Designing a minibinder against a YbjN domain protein

The target is a YbjN domain-containing protein from a Chlamydiota bacterium, and the sequence used here may be just one domain of it.

Target sequence: MGRKKRAVSIPLNQNALLQFLNQKDFHPLFQKETDQTYLVMNIGEYEVPLFFLIRSENSLLQTLAYLPYQLQEKTLGETARLLHLLNKELDMPGFGLDEKEDLMFYRCVIPCVDGKISEELLLTYISCTRLACETFMGAIGTILSGSASIDELLKGKNE

The site is a set of strands and their adjoining loops. The target's strands expose Tyr38, Val40, Pro49, Phe51, Tyr66 and Leu103, along with acidic Glu47. Its loops add Glu33, Glu45, the stretch from Leu67 to Gln70, and Glu101.

The starting binder has 92 residues and meets this surface mainly with helices 1 and 4.

Starting sequence: SNKSEIIIGMMDLASGLRDVLKGGDNVKEKIEEALDKVKEIKKQVKDRPILMKIQNKIEDVLERMLKNPDDEEIKEELKDVRNEMIGQIGSV

The predicted pose of the binder on its target:
Amino acid sequence: MGRKKRAVSIPLNQNALLQFLNQKDFHPLFQKETDQTYLVMNIGEYEVPLFFLIRSENSLLQTLAYLPYQLQEKTLGETARLLHLLNKELDMPGFGLDEKEDLMFYRCVIPCVDGKISEELLLTYISCTRLACETFMGAIGTILSGSASIDELLKGKNE
Amino acid sequence: SNKSEIIIGMMDLASGLRDVLKGGDNVKEKIEEALDKVKEIKKQVKDRPILMKIQNKIEDVLERMLKNPDDEEIKEELKDVRNEMIGQIGSV
């Protein structure tokens, strides 16, 4: 990459995340009952919450964005196949689903060496999550609803 | 499932509350639509006291806003309870 500096890291705890995100003008929020920092992303007409979960004794950061979609049995297979195809193209995958709970999300799990995460890496994961949702939520909704098939979507892309 | 119905319902309500906060000529209709969404969510969270509590707060703020739609303090209350509700999505 063109950038050489990765000198600045923050400790992996919710207060440090909250302070950092405030410093960067993300307007983060804090959920007391779960001890979680979160952002609200504006994706088209939707507001998509992005939660920051610290796991495995401060060694893993999970970022979890809930998509505003409920799985449907008739389109489950096509939806799952679409997510697979999208994830293959993503640098920081990825989209997921929970068949038991009928949920869809964008989830990343980031190993954090020595209980720290670089500021630039954190910003990159946030940016990649926002971009993936902005780029693909429309297509996901279309396939989920049955309004088009994957084949129809791909033909539109080929012009 | 009940979890996805609660989450999607709360996200839909959050969007409706944003529309209420924007105001405009049809704000009263928007408030009434949001109250309908609150009633539906309350059916889904009967056994979840913390989630029920935030729905009751939102309902109270919306009912007071119907009486005084231009009150800036009530608008700020609505912003606060809306943010609290969005955060509770992570606890469903």

All structures and binding effects described here come from computation rather than measurement. Each candidate makes one or two swaps in the binder and is compared with the parent sequence, the best design up to that point.

1. I7W and I8Y together are predicted to destabilize the complex severely. In the parent sequence, Ile7 rests against the target's Tyr66 and Leu103, and Ile8 against its Pro68 and Tyr69. With aromatic rings at both helix 1 positions, no reliable binding arrangement emerges. Crowding is plausible, though either swap could be responsible.

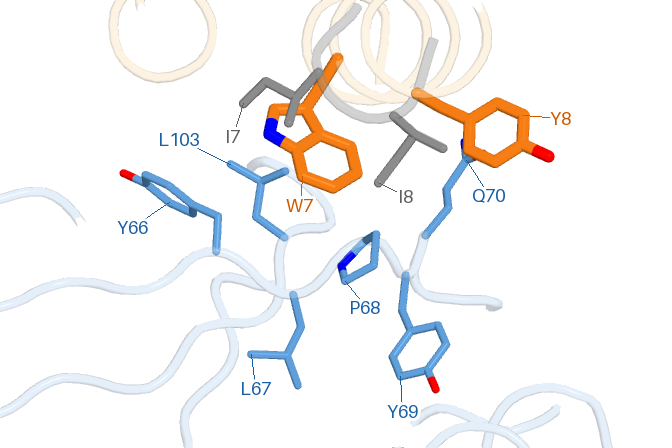
I7W and I8Y near the target's Tyr66, Pro68, Tyr69 and Leu103, with old side chains in gray, new ones in orange and target residues in blue. Each close-up shows one of several predicted models, with close polar atoms joined by dashes; the discussion ignores those that don't recur across predictions.

2. With A14I and Q88N, computed binding falls steeply. The binder's Ala14 only grazes the target's Glu47, and its Gln88 only grazes the target's Gln31. The candidate cannot be placed on the target with confidence, and such faint original contacts do not explain why.

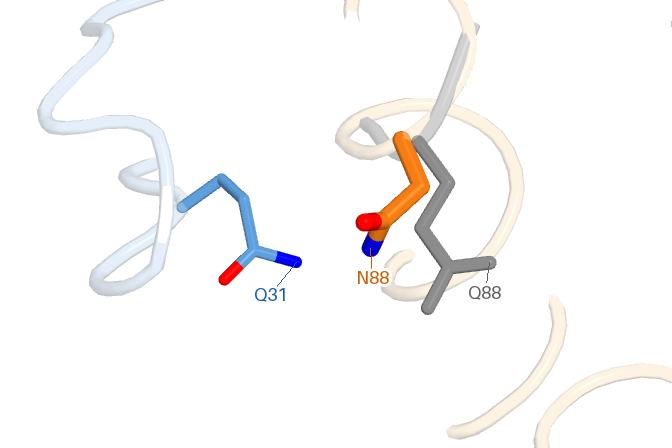
Q88N beside the target's Gln31.

3. I8V is predicted to stabilize the complex. Valine keeps isoleucine's contacts with the target's Pro68 and Tyr69 and adds Gln70. Farther along helix 1, Met11 reaches the target's Val48, and Ser15 hydrogen bonds to the target backbone at Glu45. The shorter side chain may let the helix settle more snugly. This candidate becomes the parent sequence.

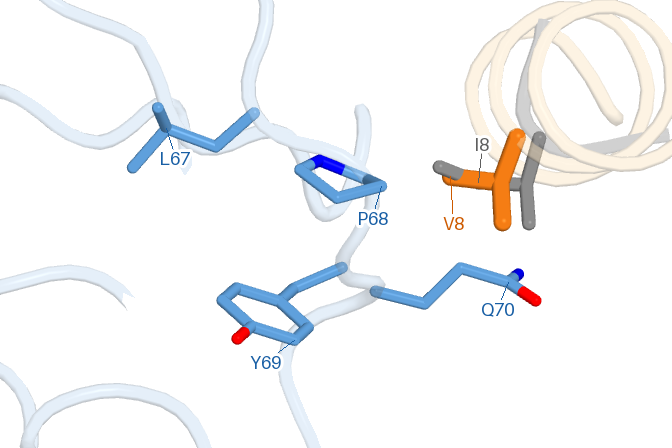
I8V against the target's loop from Leu67 to Gln70.

4. I50L and Q88L raise computed binding. Leu50, on binder helix 3, lies against the target's Glu33 as isoleucine did. Leu88 presses on the target's Gln31 and Glu33, which glutamine hardly reached, perhaps covering the nonpolar stems of these side chains. The recently gained contacts of binder Met11 and Ser15 slip away, but both swaps are carried forward.

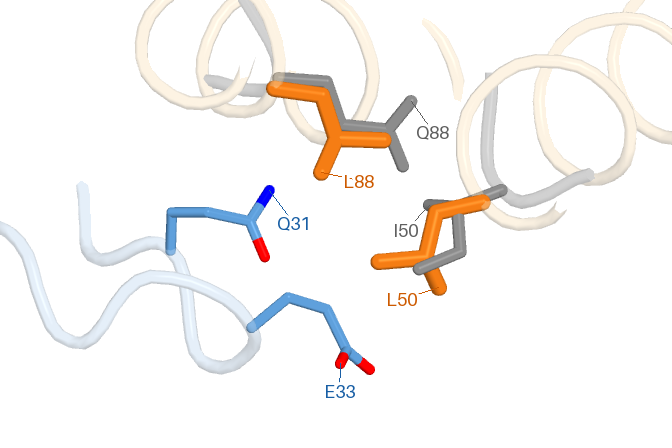
Q88L and I50L with the target's Gln31 and Glu33.

5. R82K and G90A bring a large predicted gain in stability. The binder's Lys82 keeps arginine's salt bridge to the target's Glu47 and also packs against it. Ala90 sets a methyl group against the target's Thr34 and Phe51, where glycine made little contact, and alanine generally suits a helix better. On helix 1, Met11 and Ser15 recover their contacts, while Arg18 gives up its salt bridge to Glu47 and gains a hydrogen bond to the target backbone at Gly44. The credit cannot be divided, and both swaps join the parent sequence.

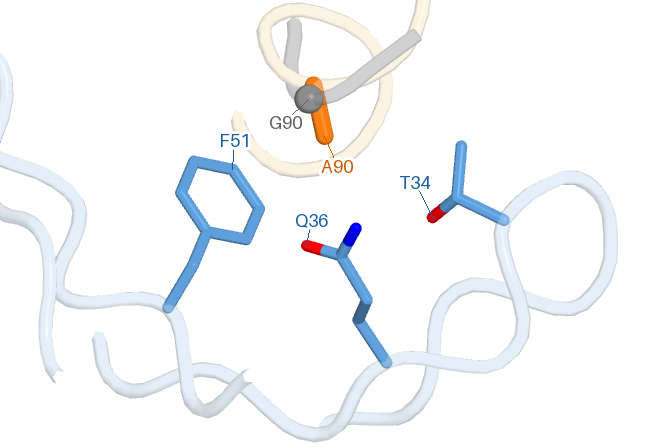
G90A near the target's Thr34, Gln36 and Phe51.

6. R18A with A90N leaves computed binding about level. The binder loses Arg18's hydrogen bonds to the target's Asn42 and to the backbone of Gly44 and Glu45. Meanwhile its Asn90 hydrogen bonds to the target's Gln36 and Tyr66 and stays against Phe51. A loss and a gain may cancel, or neither may matter much. The parent sequence stays.

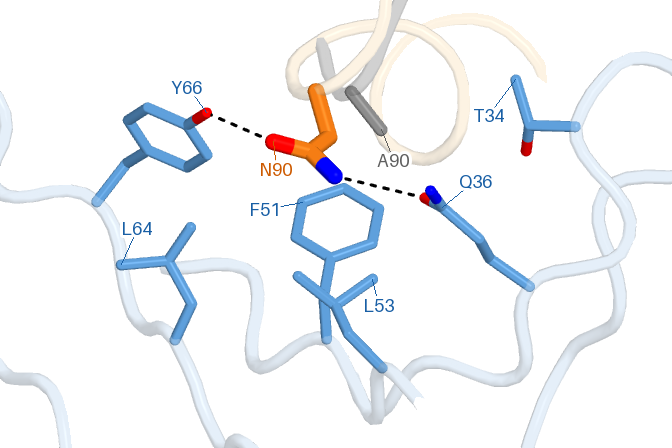
A90N among the target's Thr34, Gln36, Phe51 and Tyr66.

7. S4L and I89T are predicted to destabilize the complex sharply. The binder's Ser4 had hydrogen bonded to the target's Gln70 and the backbone of Glu101, which a leucine side chain cannot do. Its Ile89 had leaned on the target's Phe51 and Tyr66, to which threonine offers less nonpolar surface. Both losses could contribute, but there is no trustworthy modelled complex to inspect.

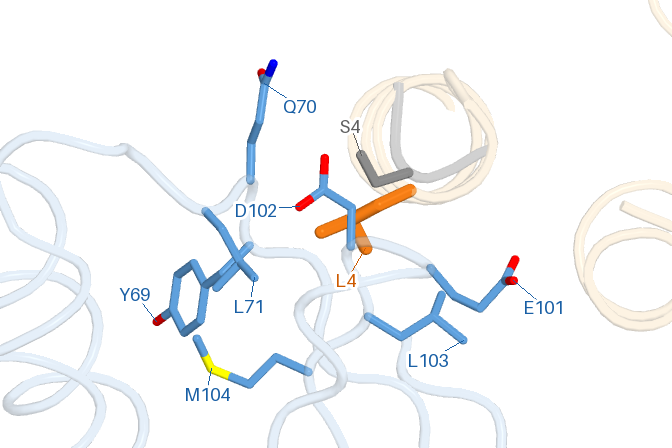
S4L near the target's Gln70, Glu101, Asp102 and Leu103.

8. For L88A and I89W, computed binding goes far down. Binder position 88 only brushes the target's Gln31, before and after. Trp89 touches the target's Pro49 and Phe51 but loses Tyr66, while on helix 1, Val8 leaves the target's Pro68 and Gln70 and Met11 leaves Val48. The large ring may be levering the neighboring helix out of place.

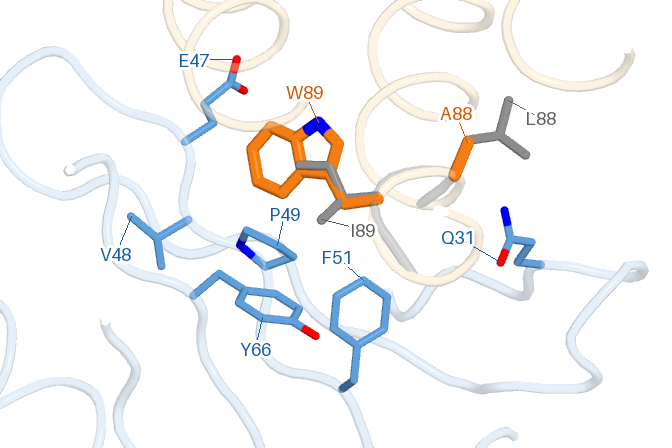
I89W and L88A with the target's Gln31, Pro49, Phe51 and Tyr66.

9. A14M plus E84L lowers computed binding. The binder's Met14 extends to the target's Glu47 and Pro49, and Leu84 makes a backbone hydrogen bond to the target's Gln31. However, binder Ser15 and Arg18 lose their bonds to the target backbone at Glu45 and Gly44, respectively, and Leu50 leaves Glu33. The new contacts apparently do not repay those displaced.

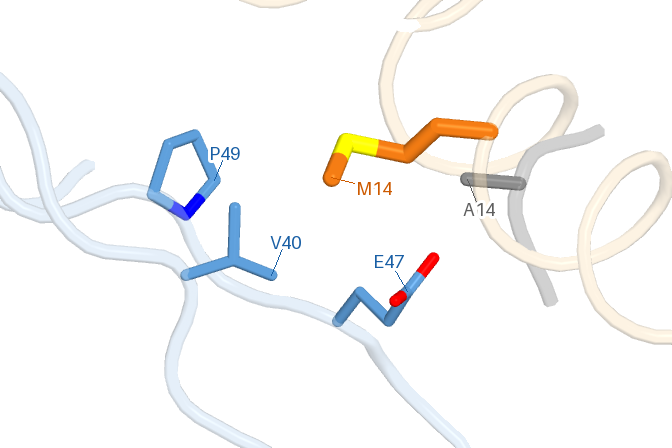
A14M near the target's Val40, Glu47 and Pro49.

10. D12W and K82H make the predicted complex less stable. The binder's Trp12 lies on the target's Tyr46, which aspartate scarcely met, and hydrogen bonds to the backbone of Pro68. Its His82, probably uncharged, keeps only a hydrogen bond to the target's Glu47. Losing the salt bridge may outweigh what the tryptophan adds.

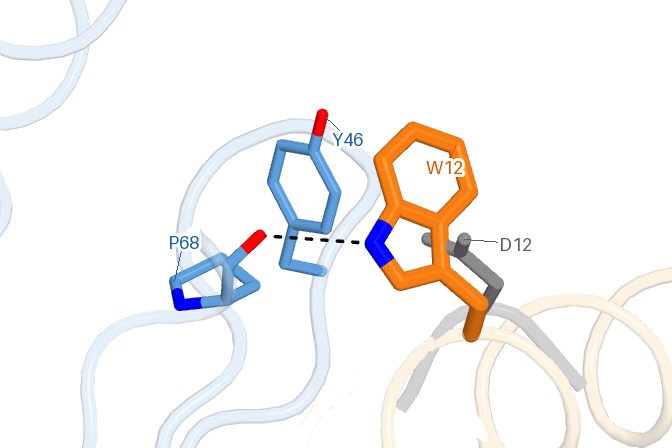
D12W with the target's Tyr46 and Pro68.

11. D12N and L88F have little net effect on computed binding. The binder's Asn12 remains at the fringe of the target's Tyr46. Phe88 spreads over the target's Gln31, Glu33 and Thr34, but binder Ala90 loses Thr34 and Glu84 comes near the like-charged target Glu33. This edge seems to have room for a ring without rewarding it, and the parent sequence is unchanged.

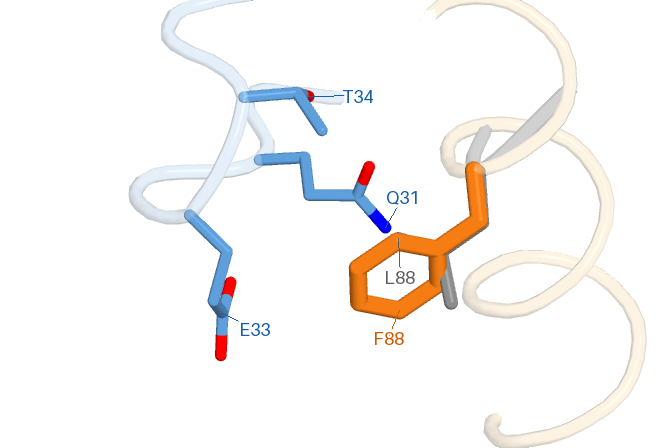
L88F beside the target's Gln31, Glu33 and Thr34.

12. A14V alone sends computed binding down. Valine packs on the target's Glu47, but the binder's Lys82 stops doing so, and its Ala90 loses the target's Thr34. A branched side chain may intrude on the Lys82 pairing, and valine also favors helices less than alanine does.

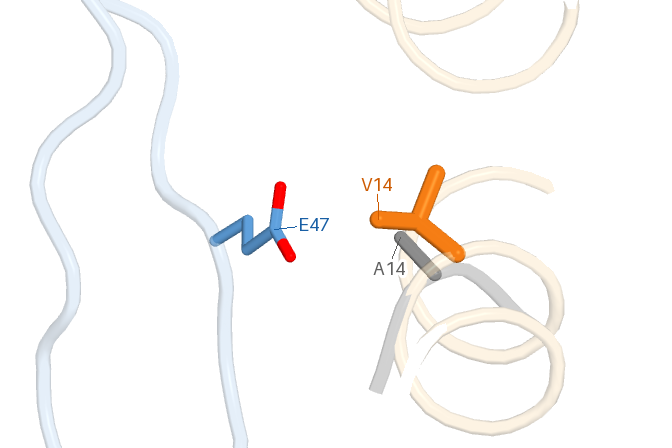
A14V next to the target's Glu47.

13. M11A is predicted to destabilize the complex. The binder's methionine spans the target's Val48, Tyr66, Leu67 and Pro68, whereas alanine reaches only Pro68. Binder Ile7 and Val8 also lose their hold on Tyr66 and Pro68, respectively. The long, flexible side chain appears to fill a nonpolar patch and steady its neighbors.

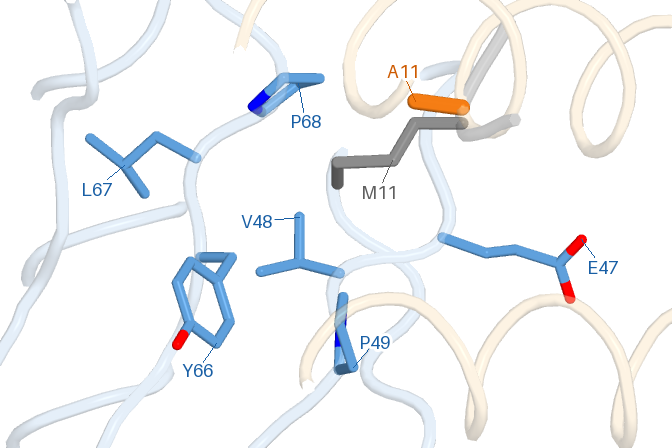
M11A with the target's Val48, Tyr66, Leu67 and Pro68.

14. With E5A and L88M, computed binding is essentially unchanged. Before and after, binder position 5 only skims the target's Gln70, and position 88 its Gln31. Both seem peripheral, and neither swap is kept.

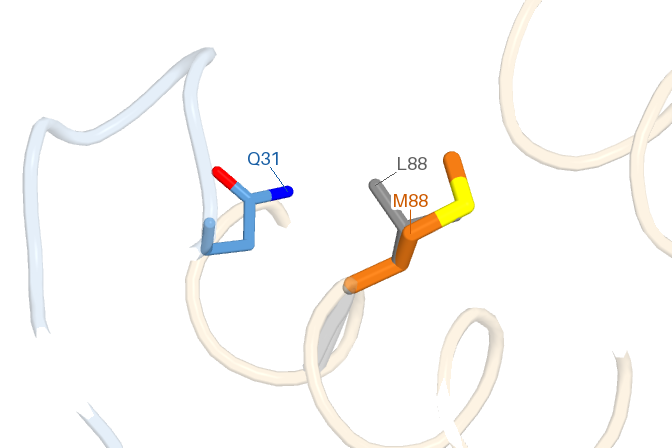
L88M near the target's Gln31.

15. S4K causes a large drop in computed binding. Lysine forms a salt bridge with the target's Asp102 but forfeits serine's hydrogen bonds to Gln70 and the Glu101 backbone. The binder's Ser1 also loses its grip on the target's Glu101 and Asp102. A small hydroxyl seems to fit here better than a long charged chain, consistent with the leucine result in candidate 7.

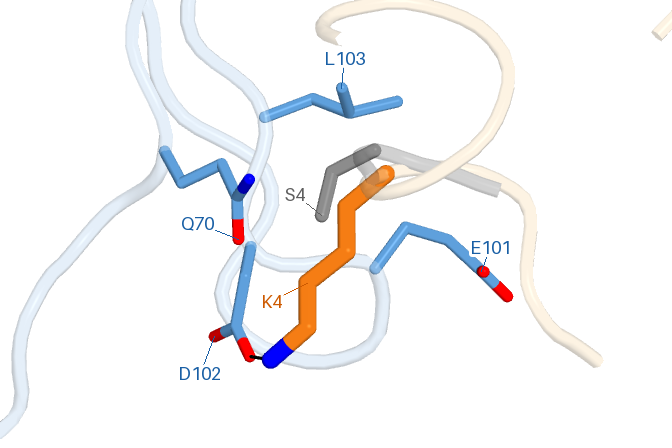
S4K among the target's Gln70, Glu101, Asp102 and Leu103.

16. I7R and A14Q reduce the predicted stability of the complex. The binder's Arg7 abandons the target's Tyr66 and Leu103 for hydrogen bonds to the backbone of Glu101 and Asp102, while Gln14 bonds to the target's Glu47. The binder shifts position, and its Ser1 contacts are lost. The polar gains may not make up for the nonpolar packing given up.

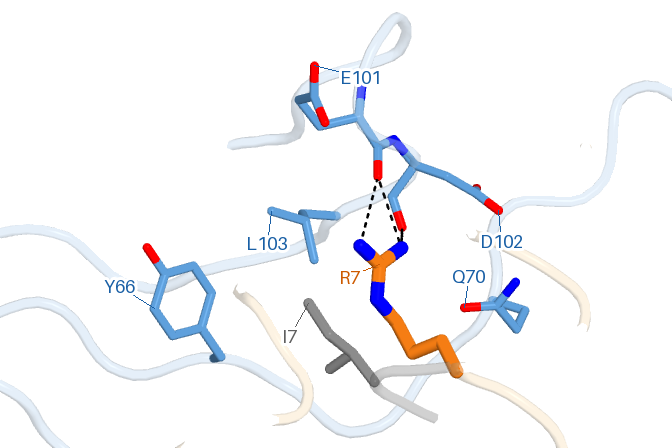
I7R near the target's Tyr66, Glu101, Asp102 and Leu103.

17. After E5D and K82E, computed binding goes down. The binder's Asp5 gains a hydrogen bond to the target's Gln70, but its Glu82 puts a negative charge beside the target's Glu47. Turning a salt bridge into repulsion is the likelier cause.

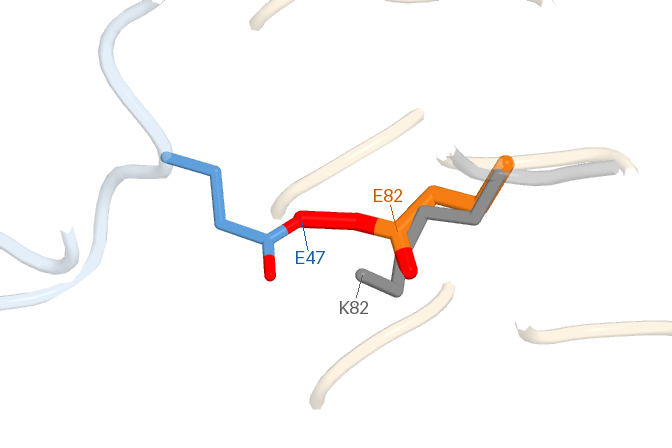
K82E beside the target's Glu47.

The best design overall is candidate 5, which carries I8V, I50L, R82K, Q88L and G90A. Its interface is modelled with confidence, and its predicted binding is far better than that of the starting design.

Final sequence: SNKSEIIVGMMDLASGLRDVLKGGDNVKEKIEEALDKVKEIKKQVKDRPLLMKIQNKIEDVLERMLKNPDDEEIKEELKDVKNEMIGLIASV

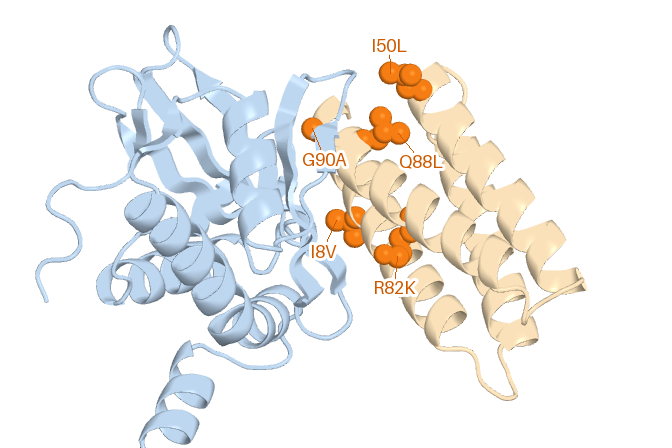
The final complex, with the target in pale blue, the binder in pale orange and side chains that differ from the start as orange spheres.

The predictions favor a binder with closely fitted nonpolar side chains at the center. On helix 1, that means Ile7 against the target's Tyr66 and Leu103, a compact Val8 on its Pro68 loop, and a long Met11 reaching its Val48. On helix 4, Ile86, Ile89 and Ala90 cover the target's Val40, Pro49 and Phe51. Around this core, the predictions favor a small hydrogen bonding Ser4 by the target's Gln70 and Glu101, and a positive Lys82 facing its Glu47. Binder positions 5, 12 and 88 look more forgiving.

They disfavor lengthening binder Ser4, enlarging Ala14 and trimming Met11. Judging from paired swaps, bulky aromatics at binder positions 7, 8 and 89, a charge at 7 and the loss of positive charge at 82 are also best avoided. On this target, a new contact often comes at the cost of an existing one that the predictions value more.